User: A tryptophan sits amid the helices and loops of this site, on a RING-type domain-containing protein from Caenorhabditis tropicalis. The binder is an antibody Fv.

Target: MSSRDARSSTRRLNALRAQLEEAKMIEEEVMRENRALKDEMVRTAAELERINKKKEALLECPVCMRSFNGADQVPILLKCSHTVCGSCMVELVHMAWTKLEQKTDQVDINCPSCRCKNSNLPHPLNPWLLRKNKDVLEFFRATQ

Starting Fv: VH: QVQLQESGAELVRPGASVKLSCKASGYSERLQFMNWVKQRPGQGLEWIGNIYPYTGFANYNQKFKDKATLTVDKSSNTAYIQLSSPTSEDSAVYYCTRPYDYGGYWGQGTTLTVSA VL: DIQLTQSPALMSASPGEKVTMTCSASSSVEDVYWYQQKPRSSPKPWIYLTSYLASGVPARFSGSGSGTSYSLTISSMEAEDAATYYCQQYDLYPTTFGGGTKLELK

Here is the predicted structure of the unmutated complex.
Amino acid sequence: MSSRDARSSTRRLNALRAQLEEAKMIEEEVMRENRALKDEMVRTAAELERINKKKEALLECPVCMRSFNGADQVPILLKCSHTVCGSCMVELVHMAWTKLEQKTDQVDINCPSCRCKNSNLPHPLNPWLLRKNKDVLEFFRATQ
Amino acid sequence: QVQLQESGAELVRPGASVKLSCKASGYSERLQFMNWVKQRPGQGLEWIGNIYPYTGFANYNQKFKDKATLTVDKSSNTAYIQLSSPTSEDSAVYYCTRPYDYGGYWGQGTTLTVSA
Amino acid sequence: DIQLTQSPALMSASPGEKVTMTCSASSSVEDVYWYQQKPRSSPKPWIYLTSYLASGVPARFSGSGSGTSYSLTISSMEAEDAATYYCQQYDLYPTTFGGGTKLELK
């Protein structure tokens, strides 16, 4: 084997080693970028789910789990700032009235979300005489 | 769908008590009051009162408390308005109505004529 | 009692004209309700909670207002819109209606 042939083989082997090292560096960088993208996807998915849960809580009655509307599910604003639909307000007031030892024209209920007392509600209740949560109605109108 | 079917037109003599009916279908009695509205020609609409069908509890416009009596028959899902001692001023169309499922439901109206 | 005053009592409009009618309350109310009535027919729910259109109401109708001042607007008059319009408050017993605005096709 000539000394020229040995030197040529050695140069070619070193070039292949350099190419292999460059490919390994590129692969490592791509794997790092891929892991970073996957972590970002997980964080973004978790944040989206958190936002969606907040939206659902704003648009659903906490008692019956049905969506608010401009009718039987009209959003009634309690003084504690929680919202209950008209249908559930009627049932809550009726249930409180049935438990009274002496039946009166007015009852107290506790907010189903925070237990804040809501006093002097008429029985039978007409929920259309109560304060509506206009912010929830605006969401309902905007999504229709 | 919710429907409110009112009784047919009535012609009565002055002083002869009259009872008009409104039958509801397709709706829960526990959730809504049944309202009664009077309309004379040229006078517009007047709210007479309402009744909660589940208990029979009624609210009255003070103007009509000595004229109108609201009742309900739960077994037939029918609300009634009885007019005492009718005069010519009671000649009108009487509507039954329920609030507010995207604008509410109205019966077709019952024309009452009180003869001279 | 809360009195509702509708203005004008009578108005005319040509096809395509913008129509605005008003409902004024003697004291502040949270919302008003609008009804359309044609001759020999019962009132039809038209606008509820001030600004929401009842089922089947054309998009050319709108409602607005707050406090003591409310309005119904038709962006472009159609022949079928000729009717009497009533407003109602349901904040306080006795619930009351306005005297009506009769809208005629010119």

How do they meet?

Advisor: All structures and binding effects here are computed, not measured. Numbering is sequential along each chain; H: and L: mark the antibody's heavy and light chains, and target residues have no prefix. That tryptophan, Trp128, lies against H:Tyr100 and L:Leu49. Nearby, L:Tyr90 and L:Tyr93 hydrogen-bond to Asn126. Each variant is compared with the reference, the best design so far.

User: What do H:Q32D and L:D91T do?

Advisor: Predicted affinity stays about the same, so the reference stands. Neither glutamine nor aspartate at H:32 holds a steady contact, and L:Thr91 only grazes Leu129, like the aspartate it replaces.

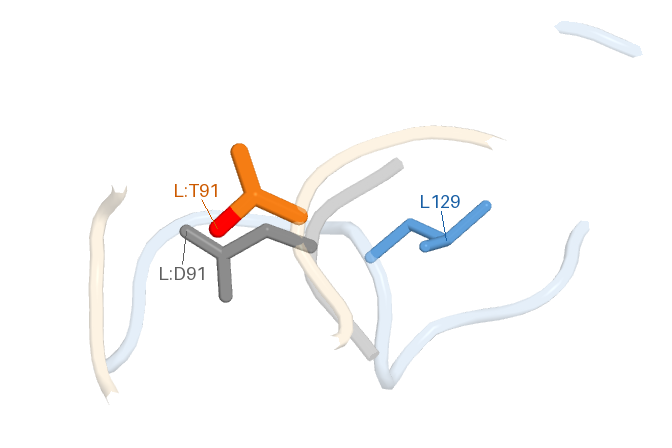
L:D91T beside Leu129, with the old side chain gray, the new one orange and the target blue. Throughout, dashed lines are the polar contacts of just the one model drawn; the text counts only contacts that most of the models share.

User: And H:Y54W with L:Y90D?

Advisor: Computed binding goes down sharply. In the reference, H:Tyr54 rests on His94 and L:Tyr90 bonds to Asn126. The variant cannot be placed reliably, so its contacts are unknown. Aspartate may be too short to reach Asn126, but either change could be responsible.

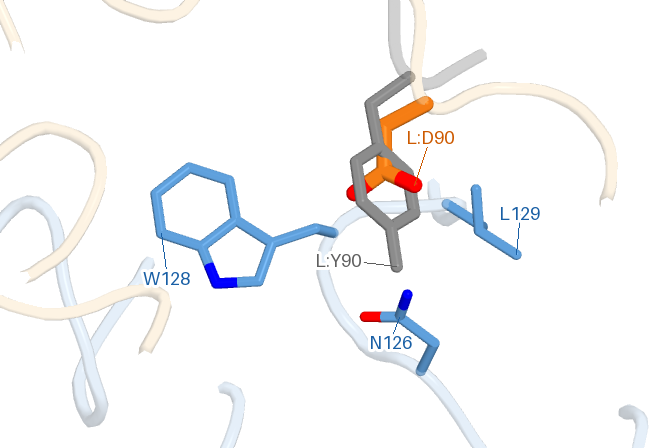
L:Y90D with Asn126, Trp128 and Leu129.

User: What about H:P99Q and L:E30Y?

Advisor: Predicted affinity increases greatly, and this becomes the reference. H:Gln99 meets Trp128, whereas the proline had no steady contact. L:Tyr30 stays against Arg131 but gives up the glutamate's contact with Lys134 and its bond to the Lys132 backbone. The antibody shifts: H:Asp101 reaches Gly70, while H:Tyr100 and L:Leu49 leave Trp128. The gain may come from either change or the overall repositioning.

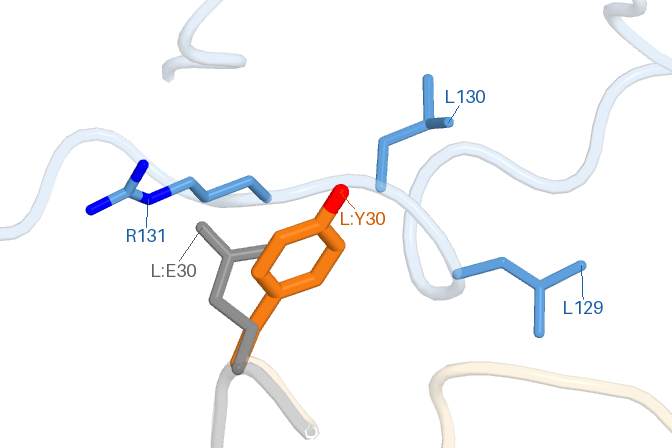
L:E30Y near Leu129, Leu130 and Arg131, with the old binder laid onto the new pose.

User: How do H:D101L and L:Y30T fare?

Advisor: They are expected to reduce affinity. H:Leu101 keeps the Gly70 contact, adds a backbone hydrogen bond there, and reaches Trp128 and Leu137. L:Thr30 still touches Arg131. These contacts do not explain the decline.

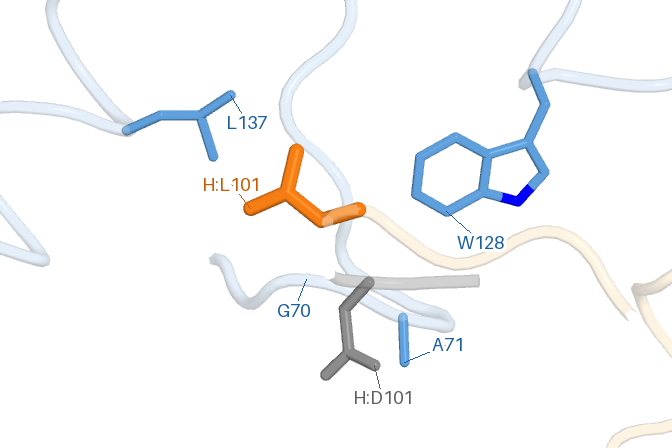
H:D101L among Gly70, Ala71, Trp128 and Leu137.

User: Suppose H:L31V, H:F57I, H:Y102F and L:Y93H come together?

Advisor: Computed binding goes far down, with no dependable pose. In the reference, H:Leu31 fits a patch including Ser87, Val90 and Pro127, H:Phe57 covers Pro124, H:Tyr102 meets Arg141, and L:Tyr93 bonds to Asn126. Every replacement is smaller, which may loosen several contacts at once.

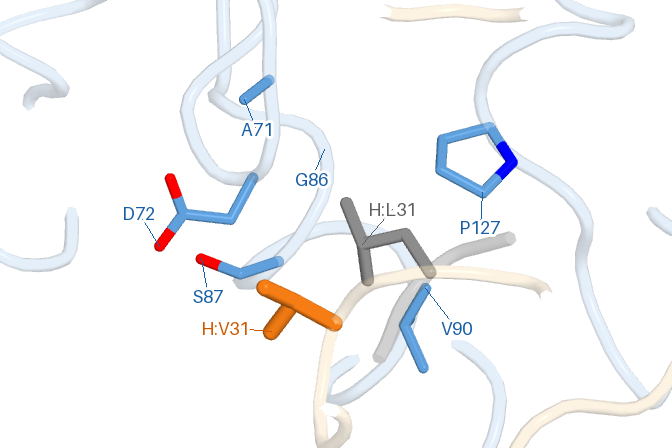
H:L31V near Asp72, Ser87, Val90 and Pro127.

User: What follows from L:D31E and L:Y52A?

Advisor: A large decrease in predicted affinity. The longer acid at L:31 switches its salt bridge from Lys134 to Lys132. L:Tyr52 lay against Lys134 and Arg141 and bonded to the Lys134 backbone; alanine merely brushes Arg141. Both changes release Lys134, a plausible cause.

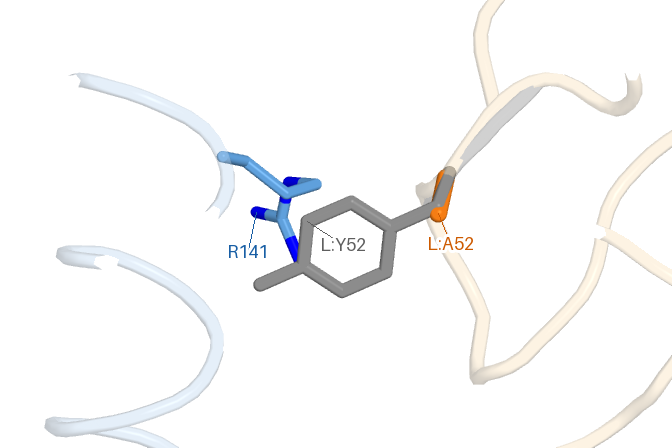
L:Y52A beside Arg141, with the old binder laid onto the new pose.

User: And H:F33L, H:Y100F, H:D101W and L:Y90L?

Advisor: This set is expected to reduce affinity severely, and its placement is unresolved. It removes the H:Phe33 ring from Leu125 and Asn126, along with the L:Tyr90 hydroxyl that bonds to Asn126. It also alters the loop facing Gly70 and Ala71, where tryptophan may be too bulky.

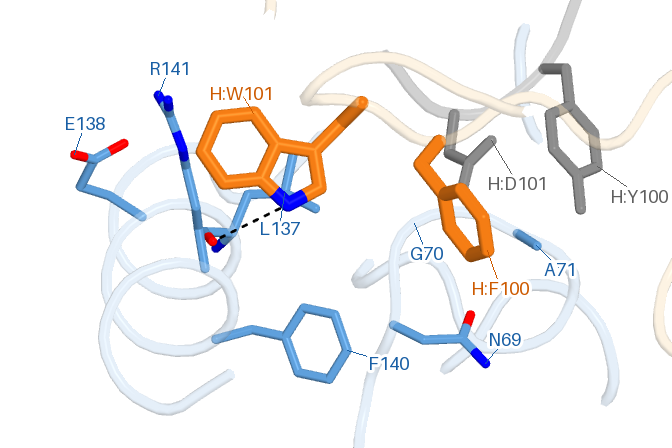
H:D101W and H:Y100F near Gly70, Ala71, Leu137 and Arg141.

User: What happens with H:Y100S and H:Y102G?

Advisor: Computed binding goes up, and both changes carry forward. H:Ser100 trades the tyrosine's contact with Ala71 for a hydrogen bond to the Gly70 backbone. H:Gly102 loses touch with Arg141, which now forms a salt bridge with H:Asp101. Removing two large rings may let the loop settle into these polar pairings.

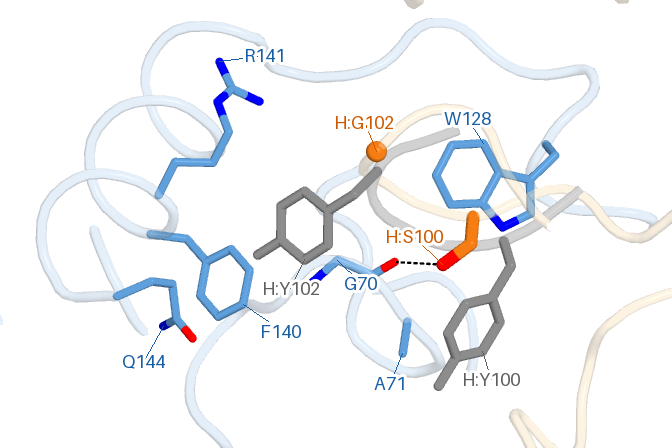
H:Y100S and H:Y102G with Gly70, Ala71, Trp128 and Arg141.

User: How about H:R30L, H:Y52L, L:Y30M and L:Y90I?

Advisor: Predicted affinity decreases steeply. The two heavy-chain positions had only glancing contacts, and L:Met30 keeps Arg131 while adding Leu130. L:Ile90 still touches Trp128 but loses Leu129 and the Asn126 hydrogen bond, making it the likeliest cause, though it is not isolated.

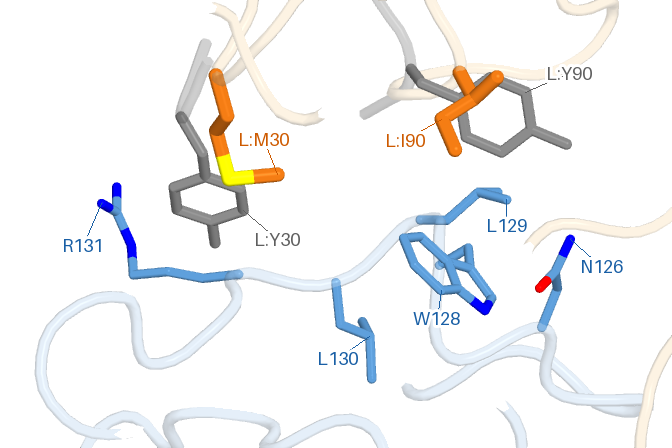
L:Y90I and L:Y30M with Asn126, Trp128, Leu129, Leu130 and Arg131.

User: What of H:Q32Y, H:F33E, H:D101I and L:T50W?

Advisor: Computed binding goes down heavily, leaving no trustworthy pose. In the reference, H:Gln32 bonds to Trp128, H:Phe33 covers Leu125 and Asn126, H:Asp101 pairs with Arg141, and L:Thr50 skims Lys134. Losing the salt bridge, putting a charge beside Leu125 and adding bulk could each contribute.

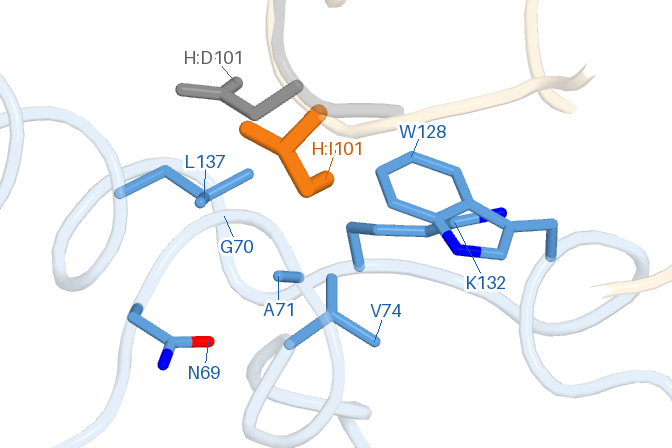
H:D101I near Gly70, Trp128 and Leu137, with the variant laid onto the earlier pose.

User: And H:F33L, H:N50K, H:Y52R and H:F57I?

Advisor: They are expected to reduce affinity greatly. No reliable pose emerges, but the two phenylalanines covered the stretch from Pro124 to Asn126, which H:Asn50 and H:Tyr52 only skirted. This uncharged loop may suit flat rings better than branched or positive side chains.

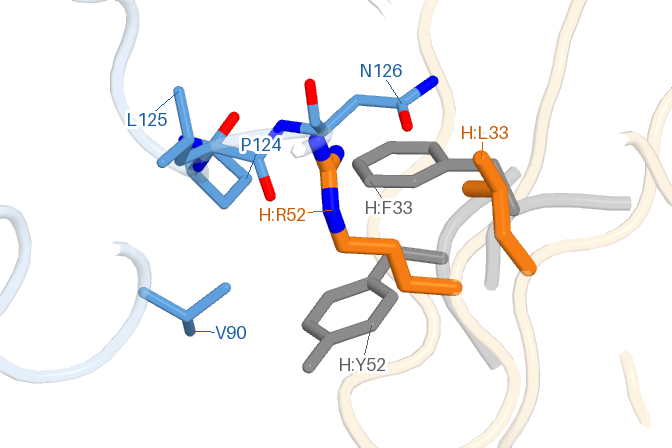
H:F33L and H:Y52R near Val90, Pro124, Leu125 and Asn126, laid onto the earlier pose.

User: What do H:D101R and L:Y52D give?

Advisor: Predicted affinity decreases markedly, and the new contacts cannot be determined. Arginine replaces the acid paired with Arg141, while aspartate replaces the tyrosine bonded to Glu138. Both could bring like charges together.

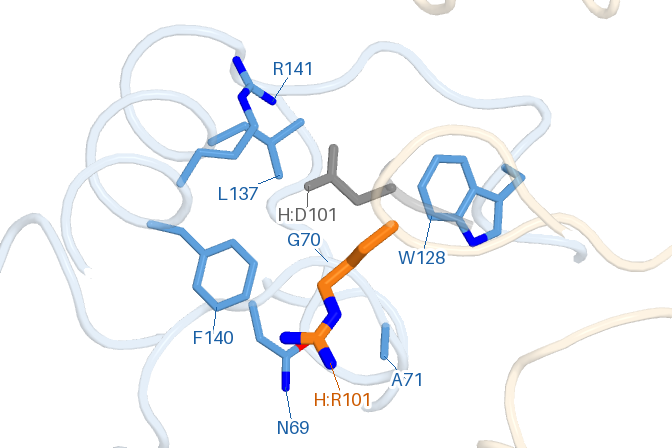
H:D101R near Gly70, Leu137 and Arg141, laid onto the earlier pose.

User: How do H:Y52L, L:Y30D, L:D31Y and L:Y90L compare?

Advisor: Computed binding goes a long way down, without a credible pose. H:Tyr52 made little contact, but L:Tyr30 leaned on Arg131, L:Asp31 paired with Lys134 and L:Tyr90 bonded to Asn126. The replacements cannot reproduce that salt bridge or hydrogen bond, which may explain the drop.

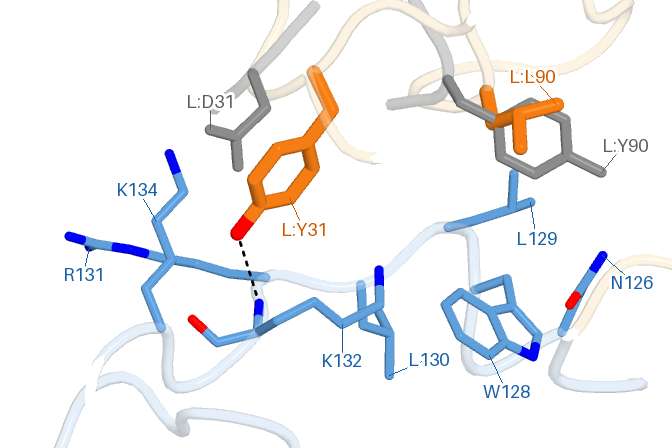
L:Y90L and L:D31Y with Asn126, Trp128, Lys132 and Lys134.

User: And H:L31N, H:Y52N, H:T55Y and L:D91T?

Advisor: These are expected to enhance affinity, and the variant becomes the reference. H:Asn31 exchanges the leucine's contacts with Asp72 and Ser87 for Val90 and a hydrogen bond to Glu91. Where threonine had no steady partner, H:Tyr55 also bonds to Glu91 and lies against His94. The unchanged H:Arg30 adds a salt bridge to Glu91. Contacts at H:52 and L:91 remain marginal, so surrounding Glu91 with polar partners is the probable benefit.

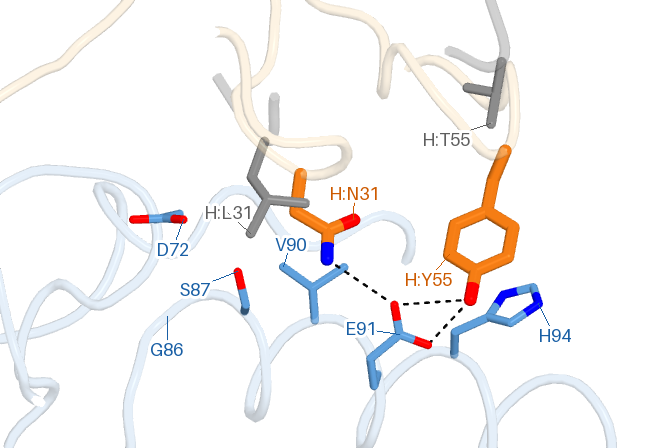
H:L31N and H:T55Y near Ser87, Val90, Glu91 and His94.

User: Which design is best overall?

Advisor: This last reference, whose predicted affinity is far above the starting level. It carries H:L31N, H:Y52N, H:T55Y, H:P99Q, H:Y100S, H:Y102G, L:E30Y and L:D91T.

Final Fv: VH: QVQLQESGAELVRPGASVKLSCKASGYSERNQFMNWVKQRPGQGLEWIGNINPYYGFANYNQKFKDKATLTVDKSSNTAYIQLSSPTSEDSAVYYCTRQSDGGGYWGQGTTLTVSA VL: DIQLTQSPALMSASPGEKVTMTCSASSSVYDVYWYQQKPRSSPKPWIYLTSYLASGVPARFSGSGSGTSYSLTISSMEAEDAATYYCQQYTLYPTTFGGGTKLELK

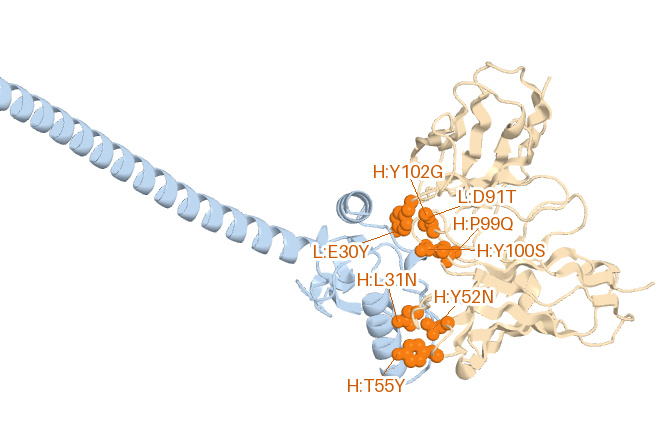
The final complex, with the target pale blue, the binder pale orange and side chains that differ from the start as orange spheres.

User: What does this target want from a binder?

Advisor: At the centre, the predictions favor side chains that both hydrogen-bond to Asn126 and lie against Trp128, as L:Tyr90 and H:Gln99 do, with aromatic rings at H:33 and H:57 over the Pro124 loop. Around that, they favor complementary partners for the charges: acids at L:31 and H:101 for Lys134 and Arg141, tyrosine at L:52 for Glu138, and hydrogen-bond donors at H:30, H:31 and H:55 for Glu91. Small residues suit H:100 and H:102.

They disfavor replacing L:Tyr90 or H:Phe33 with aliphatic or acidic residues, removing those salt bridges, and placing like charges face to face. Because every variant combines changes, each single-position preference remains an inference.